# Mutating a minibinder against a DUF4352 domain-containing protein

The target was a bacterial DUF4352 domain-containing protein.

Target sequence: MSSDLTALWGAVTGTIGTLTSFVLGAYEFWKGRIRIKILFEADRKVFGGETRGYSSKKDYSVITVSNLGQRPVTIVKAGYYYSELNEKGMPKGGVIAASELPKKLEDGEAVTILCLQDGIDWKLAEKVFVESATGQIYILDLNDNSKPKNM

Starting binder sequence: SRKERQYAIMERIYPELRRRLEEEYGGVLDEDDVVFIFPKHDPDEDDRVYEVAILNPETNERYDLTVRVDGDDDDDDLDIEIEQ

Here is the predicted structure of the unmutated complex.
Amino acid sequence: MSSDLTALWGAVTGTIGTLTSFVLGAYEFWKGRIRIKILFEADRKVFGGETRGYSSKKDYSVITVSNLGQRPVTIVKAGYYYSELNEKGMPKGGVIAASELPKKLEDGEAVTILCLQDGIDWKLAEKVFVESATGQIYILDLNDNSKPKNM
Amino acid sequence: SRKERQYAIMERIYPELRRRLEEEYGGVLDEDDVVFIFPKHDPDEDDRVYEVAILNPETNERYDLTVRVDGDDDDDDLDIEIEQ
């Protein structure tokens, strides 16, 4: 009688223990991974900075790159991809000139990149990317609502 | 249009906003061409509140402010209230 109940509780307890360990292990893996968030904000007006070439008569986009992970990440490049493909079948695109880069982002740090809208055909742009010093590429997919409307 | 009016309001309030910050923080803004980034506003929203980012393009230090605009559109002087 009690041996069946003991075996059942042993199986239940062992199953719960295995699942708990798996969940904790997955949580610790997820917490320790590199996490980069990219935010894109279009149709900004900028005042000041005229000696550096900023103009209140131009429209700007703002790219904010945040390190949400615990490990430091150095960002070395930012850019965009169009939907159009080149001769090799790769997306056409470009690099955004950003004197802010390279930038090491510690846990919770961010870098703000100010991008002139007139130099990029944002109607054709599908993605914004950033590249880390280790060569990893992080991508933000753009939608119609996030794209410039003043082109 | 509403968007053109919002931009006109931004142009009117920017000098006063910069002046107040220069008074409070001395020469911090004098020699650096610190930029004031005004956000796009939703056309359906009240255009009396602006969330302004102040960015130093050399250091990448950034401060975000909320600016409330007081006064009628026809008033010669719009008043502002700064929140952090």
């Amino acid at each position: 009688m009690s041996s069946d109940l003991t075996a059942l509780w042993g199986a239940v307890t062992g199953t719960i223990g295995t699942l708990t360990s798996f969940v904790l292990g997955a949580y610790e893996f997820w917490k320790g991974r590199i996490r980069i968030k990219i935010l894109f904000e279009a149709d900004r007006k900028v005042f000041g900075g005229e000696t550096r070439g900023y103009s209140s008569k131009k429209d700007y986009s703002v790219i904010t790159v945040s390190n949400l992970g615990q490990r430091p990440v150095t960002i070395v490049k930012a850019g965009y991809y169009y939907s159009e493909l080149n001769e090799k079948g790769m997306p056409k695109g470009g690099v955004i000139a950003a004197s802010e880069l390279p930038k090491k982002l510690e846990d919770g740090e961010a870098v703000t990149i100010l991008c002139l809208q007139d130099g990029i055909d944002w109607k054709l742009a599908e993605k914004v990317f950033v590249e880390s010093a280790t060569g990893q590429i992080y991508i933000l997919d753009l939608n119609d609502n996030s794209k410039p409307k003043n082109m | 249009s509403r968007k053109e009016r919002q931009y006109a309001i931004m142009e009117r309030i920017y000098p006063e906003l910069r002046r107040r910050l220069e008074e409070e923080y001395g020469g911090v803004l004098d020699e650096d061409d610190v930029v004031f980034i005004f956000p796009k506003h939703d056309p359906d929203e009240d255009d009396r509140v602006y969330e302004v980012a102040i960015l130093n393009p050399e250091t990448n230090e950034r401060y975000d402010l909320t600016v409330r605009v007081d006064g009628d559109d026809d008033d010669d002087d719009l008043d502002i209230e700064i929140e952090q």

All structures were modeled, so every binding effect is a prediction rather than a measurement.

## F36->E + F38->M + L55->G

The starting design served as the first reference. In its first strand, F36 and F38 formed backbone hydrogen bonds with target F47 and K45, respectively; in its second, L55 lay against target T112. All told, the mutant was predicted to bind far more weakly. It could not be placed reliably on the target, perhaps because too much nonpolar surface had been removed.

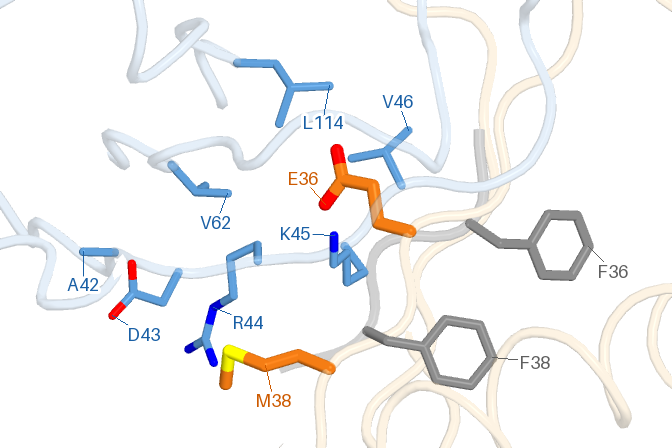
F36->E + F38->M laid onto the reference pose near target R44, K45 and V46, with old side chains gray, new ones orange and target residues blue. In every panel, a dashed line is a polar contact in that particular model; some don't hold up in repeat predictions, and the text doesn't count them.

## P39->L + L55->E

Binder P39, in the first strand, rested on target R44, and binder L55 on target T112. Predicted binding deteriorated relative to the reference. The leucine only grazed target D43 and R44, while the glutamate hydrogen-bonded to target T112. Binder V35 and I37 also lost packing contacts, suggesting a looser fit along the strand.

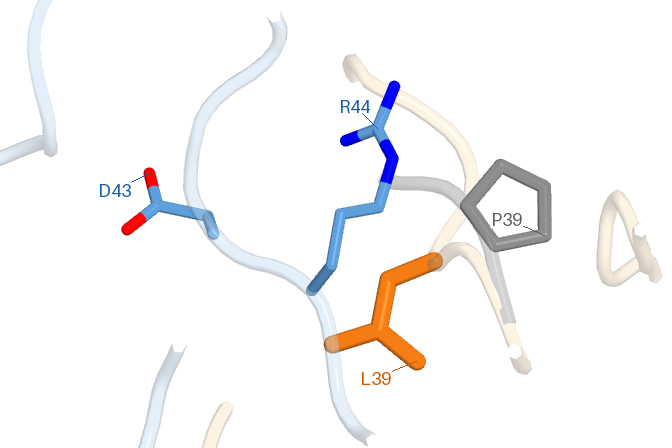
P39->L beside target D43 and R44.

## F38->Y + L55->F + P57->S

Binder F38 contacted target K45 and F47, L55 touched target T112, and the loop residue P57 lay against target R52 and Y54. The predicted effect on binding was strongly unfavorable. The binder shifted: Y38 met target R44 without the former backbone bond, and S57 made little contact. These losses probably outweighed the wider reach of F55 to target E100 and L114.

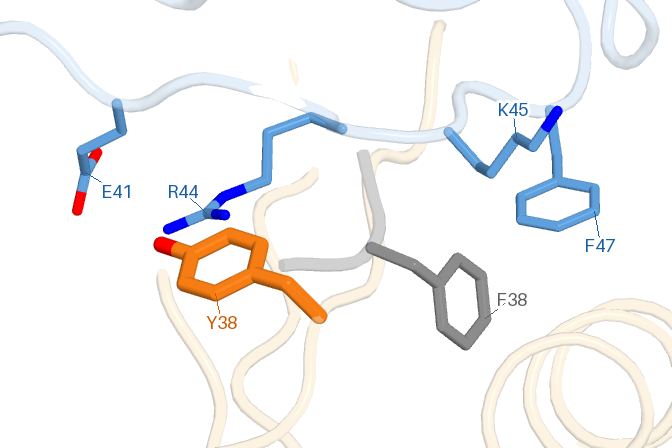
F38->Y with target R44, K45 and F47.

## Y7->W + R62->L

In the binder's first helix, Y7 touched target K45 and hydrogen-bonded to target N150; in its third strand, R62 bonded to target T64 and T112. Overall, the mutant was expected to bind much more weakly. No dependable pose emerged. A leucine side chain cannot replace arginine's hydrogen bonds, although the bulky tryptophan may also have contributed.

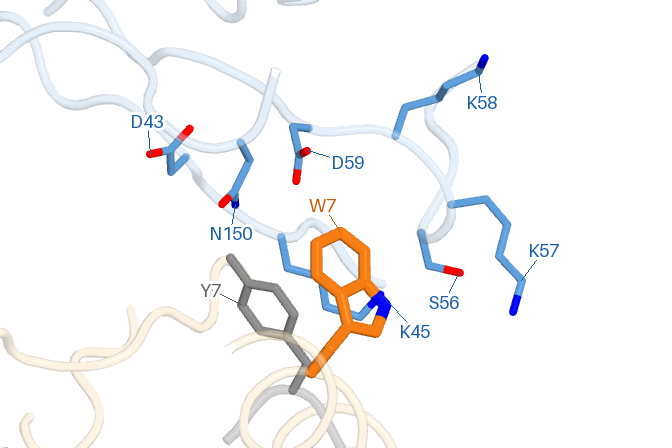
Y7->W near target K45, S56 and N150.

## R18->W + L55->F + N60->E

The binder's helical R18 had no stable partner, L55 touched target T112, and N60, in the third strand, bonded to that threonine's backbone. Modeled binding fell below that of the reference. W18 stayed unengaged and F55 kept the threonine contact, while E60 turned to target E100 and K103. Its salt bridge to the lysine may have been a poor exchange for the backbone bond.

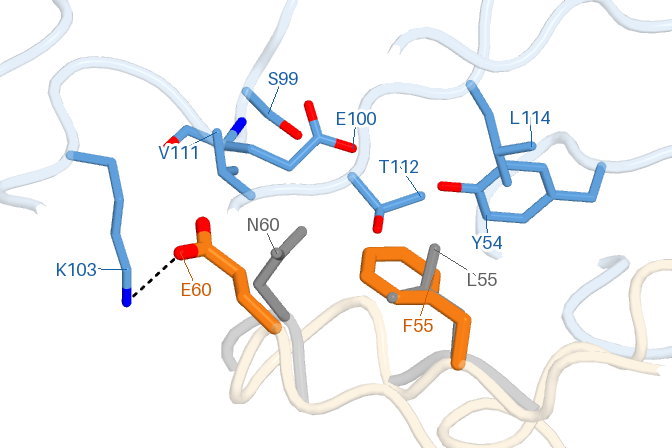
N60->E and L55->F with target E100, K103 and T112.

## Y14->F + D33->S + N60->R

The binder's helical Y14 touched target F47, D33 in the first strand engaged target T51 and R52, and N60 held target V111 and T112. The computed effect was strongly unfavorable. In a shifted pose, F14 retained its partner and S33 paired with the backbone of target G49. R60 reached to target S99 and E100, so leaving the threonine may again have been costly.

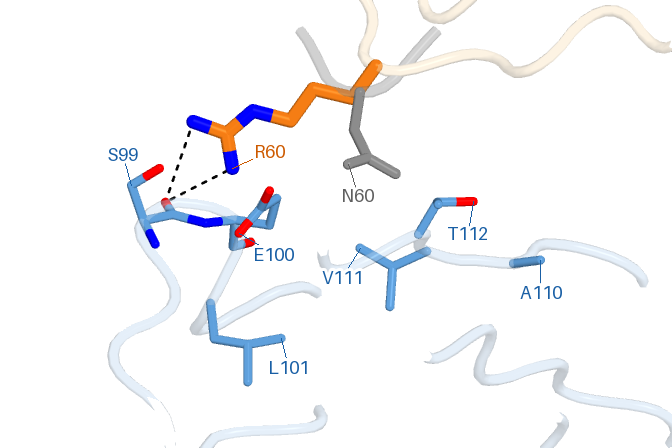
N60->R near target S99, E100 and T112.

## E11->Q + P57->V

The binder's helical E11 lay against target F47, and P57 against target R52 and Y54. All told, the mutant was predicted to bind more strongly, and it became the reference. Q11 kept its partner, V57 touched target Y54, and binder E31 gained a salt bridge to target R52.

The pose also shifted, with the first strand apparently sliding by one residue. Binder V34 replaced V35 against target V46 and Y54, and binder I37 took over the backbone bond to target K45. Removing the rigid proline may have eased this adjustment, but neither mutation was tested alone.

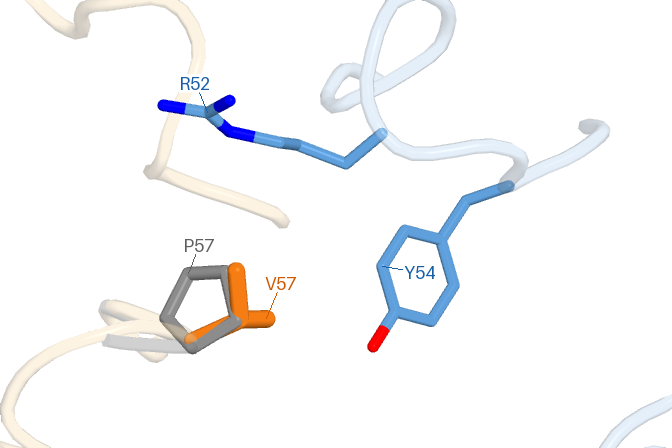
P57->V beside target R52 and Y54.

## Y7->I + Y14->A + D33->Q

In the new reference, Y7 touched target K45 and bonded to the backbone of target S56, Y14 lay on target F47, and D33 made only glancing contact. Predicted binding held steady, and the mutations were not retained. I7 and A14 preserved the packing partners, while Q33 brushed target R52. As the pose moved, new hydrogen bonds from binder E31 and D32 may have offset their lost salt bridges.

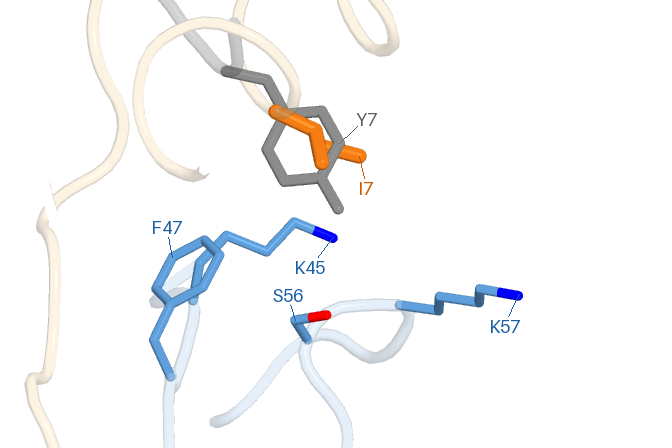
Y7->I with target K45, F47 and S56.

## Y7->W + M10->F + V57->I

Binder Y7 contacted target K45 and S56, its helical neighbor M10 covered target K45 and F47, and V57 touched target Y54. The modeled effect on binding was unfavorable. Both new aromatic rings met target K45 and F47, and I57 added target R52. However, the pose shifted and binder K3 and E31 lost polar contacts, suggesting that the extra bulk displaced useful interactions.

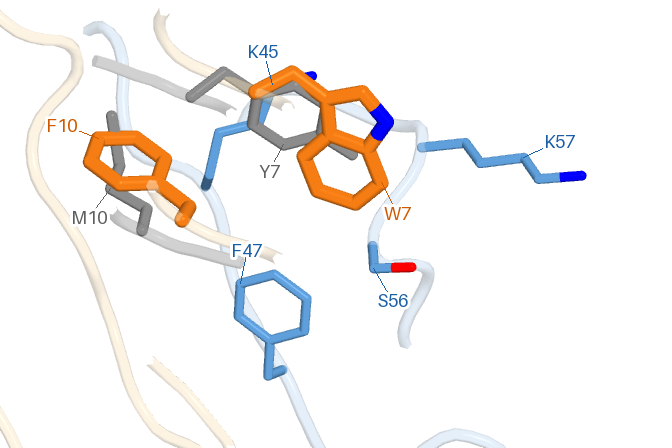
Y7->W + M10->F near target K45, F47 and S56.

## I37->F + V57->A + R62->I

Binder I37 paired with target K45 and leaned on target F47, V57 touched target Y54, and R62 bonded to target T64 and T112. Overall, predicted binding was far weaker. F37 kept the aromatic contact but lost the backbone bond, A57 met target R52, and I62 merely rested on target T112. The missing hydrogen bonds offered a plausible explanation.

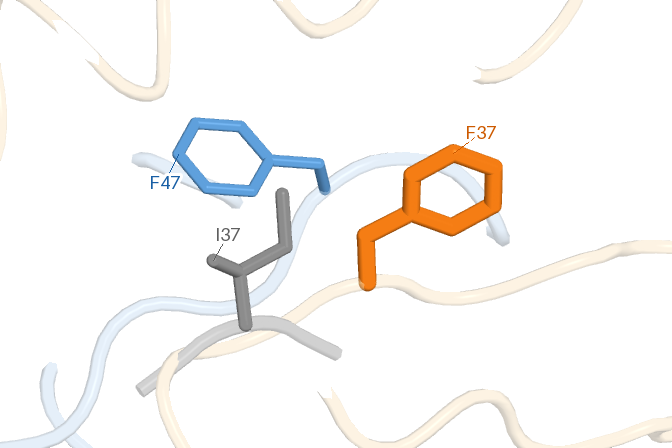
I37->F beside target F47, with the old binder laid onto the new pose.

## D33->F + L55->R + V57->L

Binder D33 skimmed target F47 through G49, L55 touched target T112, and V57 touched target Y54. Computed binding deteriorated sharply against the reference. No reliable pose was found, so contacts could not explain the loss.

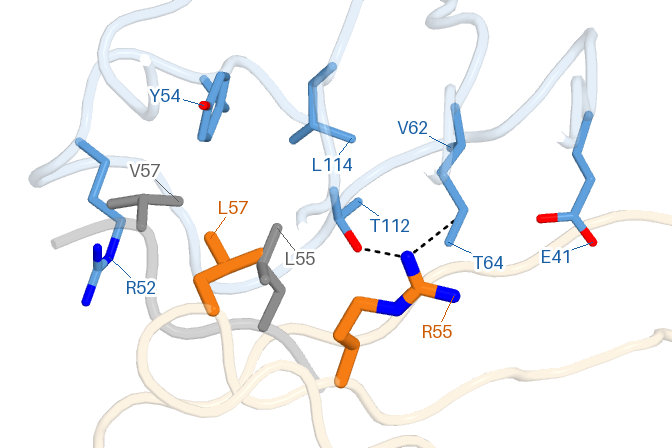
L55->R + V57->L near target R52, Y54 and T112.

## Y7->F + E58->L

Binder Y7 contacted target K45 and bonded to target S56, while the loop residue E58 scarcely reached target R52. The predicted effect was essentially null, and the reference stood. F7 lay against target K45 and F47, and L58 had no lasting contact. The tyrosine hydroxyl therefore appeared dispensable in this setting.

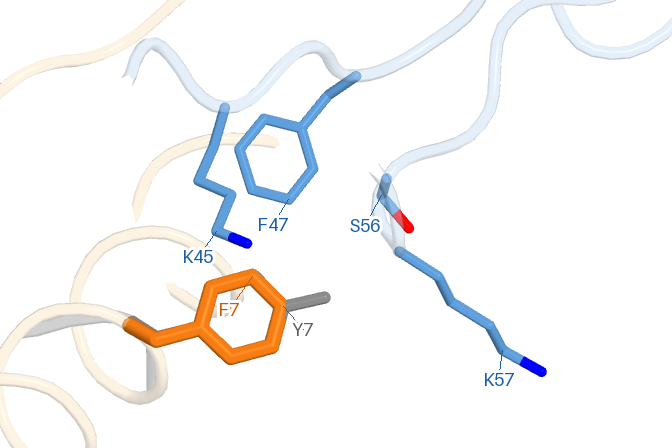
Y7->F with target K45, F47 and S56.

## E31->A + D33->E + L55->F

The binder's loop residue E31 formed a salt bridge with target R52, D33 was barely engaged, and L55 touched target T112. All told, the mutant was expected to bind far more weakly. A31 and E33 made little contact, F55 added target L114, and binder R62 lost its bonds to target T64 and T112. Because the E31 bridge had been lost before at no evident cost, disruption around the larger F55 seemed a possible cause.

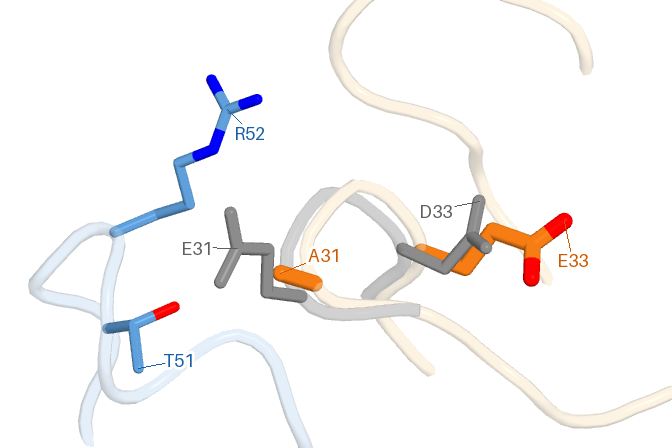
E31->A + D33->E near target T51 and R52.

## Y7->Q + F38->Q + L55->I

Binder Y7 engaged target K45 and S56, F38 lay against target D43 and R44, and L55 touched target T112. Predicted binding declined from the reference. Q7 added a hydrogen bond to target K45, Q38 bonded to target A42 and R44, and I55 kept its partner. Surface hydrogen bonds compete with water and may not have repaid the loss of aromatic packing and of binder V34's contact with target V46.

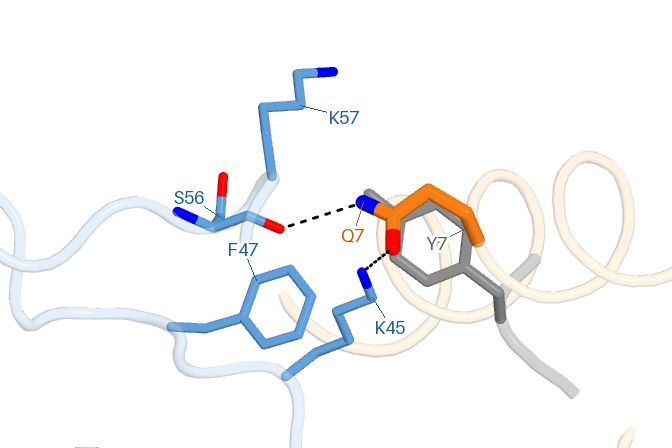
Y7->Q beside target K45 and S56.

## Q11->L + V34->D + F36->Y

Binder Q11 touched target F47, V34 covered target V46 and Y54, and F36 lay across target R44, V46 and V62. The computed effect was neutral, leaving the reference unchanged. L11 kept its partner and D34 largely withdrew. Binder Y36 paired with target F47 and binder V35 returned to target V46, suggesting that the strand accommodated the charge by slipping back toward its original alignment.

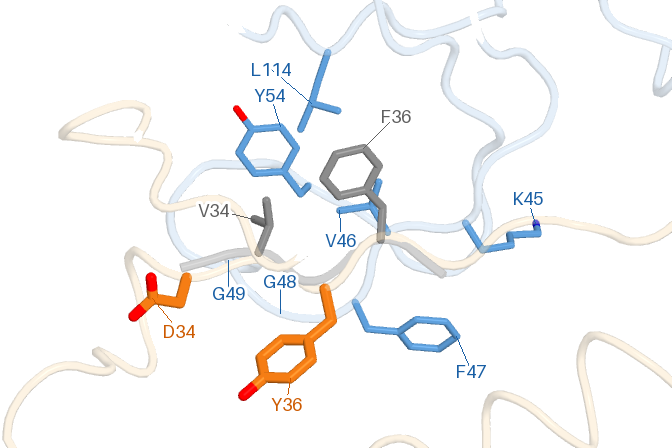
V34->D + F36->Y with target V46, F47 and Y54.

## V34->L + F36->I + F38->K

These alternating residues shared one face of the binder's first strand: V34 touched target V46 and Y54, F36 target R44, V46 and V62, and F38 target D43 and R44. Overall, the mutant was predicted to bind more strongly, and it became the reference.

L34 kept the same partners, I36 lay on target R44 and V62, and the binder's helix gained packing against target G48, S56 and K57. K38 rested on target R44 despite their like charges. Better-fitting aliphatic side chains may have seated the binder more closely, though the individual contributions could not be separated.

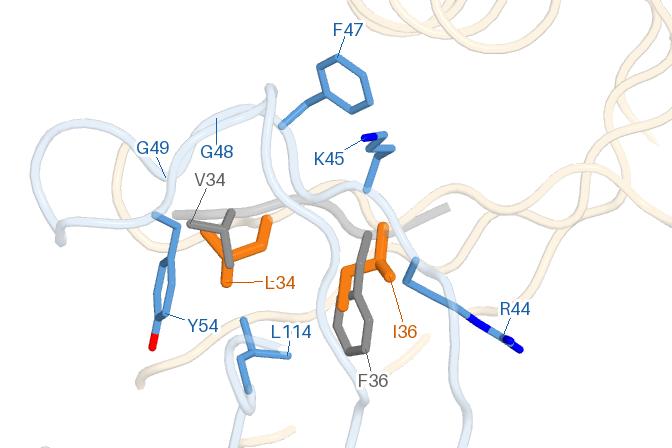
V34->L + F36->I near target R44, F47 and Y54.

## R18->A + E31->G

Binder R18 still lacked a stable partner, and E31 now bonded to target R52 through its own backbone. Modeled binding held level with the reference, which was retained. A18 remained unengaged and G31 preserved the bond, consistent with neither original side chain being needed here.

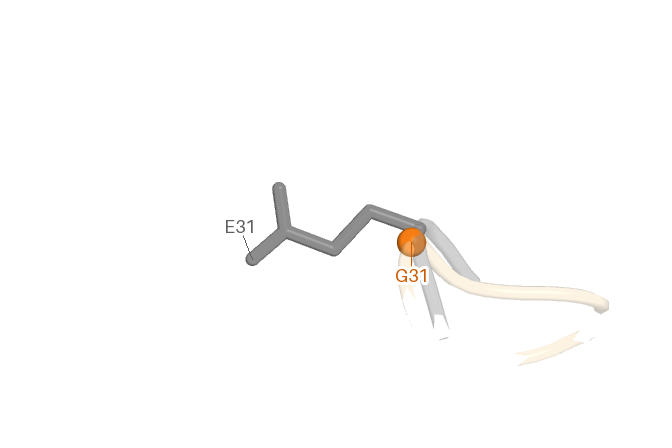
E31->G, with no target residue near enough to be drawn.

## L34->Q + R62->L

Binder L34 covered target V46 and Y54, while R62 now formed a salt bridge with target E41. The predicted effect was strongly unfavorable. Q34 kept the same neighbors, but L62 exchanged the bridge for packing on target T112. Both the lost charge pair and a polar amide on a nonpolar patch could have contributed.

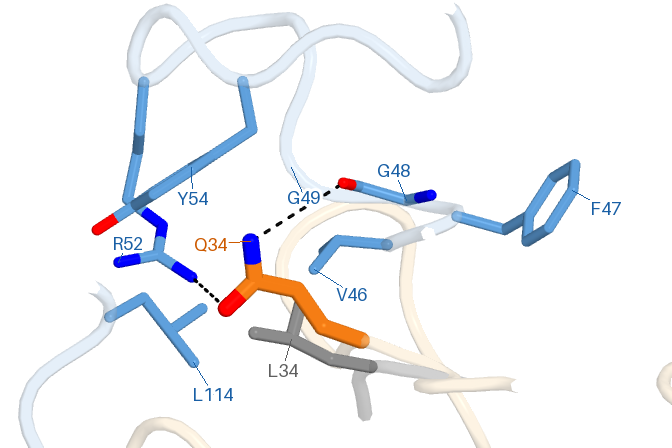
L34->Q with target V46, R52 and Y54.

## I37->R + N60->P

Binder I37 paired with target K45 and lay on target F47, while N60 hydrogen-bonded to target A110 and T112. All told, the mutant was predicted to bind far more weakly. R37 kept the backbone bond but left the aromatic ring, and the helix lost its packing on target K45. P60 only brushed target A110; proline's inability to donate hydrogen bonds probably added to the loss.

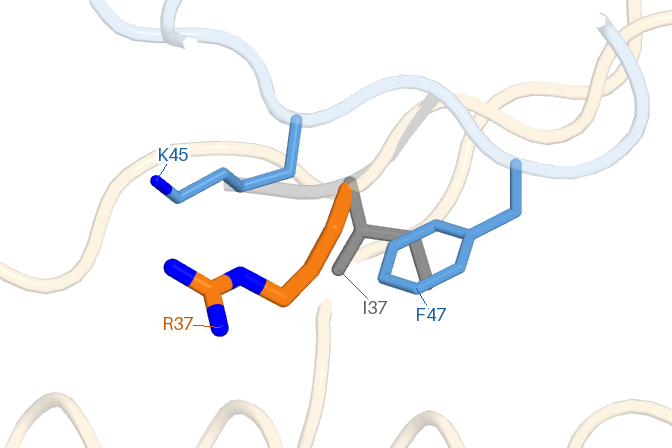
I37->R beside target K45 and F47.

## The resulting design

The best design carried E11->Q + P57->V together with V34->L + F36->I + F38->K. Its interface was modeled with confidence, and its predicted binding was far better than that of the starting design.

Final binder sequence: SRKERQYAIMQRIYPELRRRLEEEYGGVLDEDDLVIIKPKHDPDEDDRVYEVAILNVETNERYDLTVRVDGDDDDDDLDIEIEQ

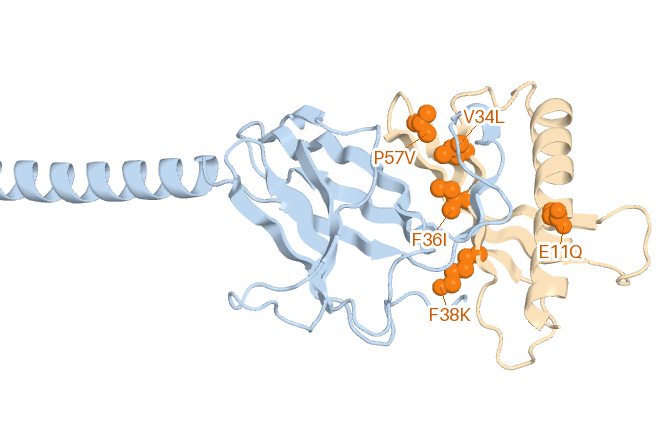
The final complex, with the target pale blue, the binder pale orange and side chains that differ from the start as orange spheres.

## What the target wanted from a binder

The predictions favored a binder strand paired with the target's strand, with backbone bonds from binder V35 and I37 to target F47 and K45. Aliphatic side chains suited this surface: L34 against target V46 and Y54, I36 against target R44 and V62, and I37 against target F47. The binder's helix covered target K45 and F47 with Y7, M10 and Y14, although smaller nonpolar residues were tolerated at positions 7 and 14.

Around this center, the predictions favored binder N60 for hydrogen bonds to target A110 and T112, L55 for packing on target T112, and V57 in the nearby loop. Complementary charges completed the interface, with binder R62 opposite target E41, E51 opposite target R44, and D32 and E58 opposite target R52.

Every mutant that replaced binder I37, L55, N60 or R62 had weaker predicted binding, as did one that enlarged positions 7, 10 and 57 together. Although these mutations were always tested in combination, the predictions favored avoiding them, especially exchanges of polar anchors for hydrophobic side chains.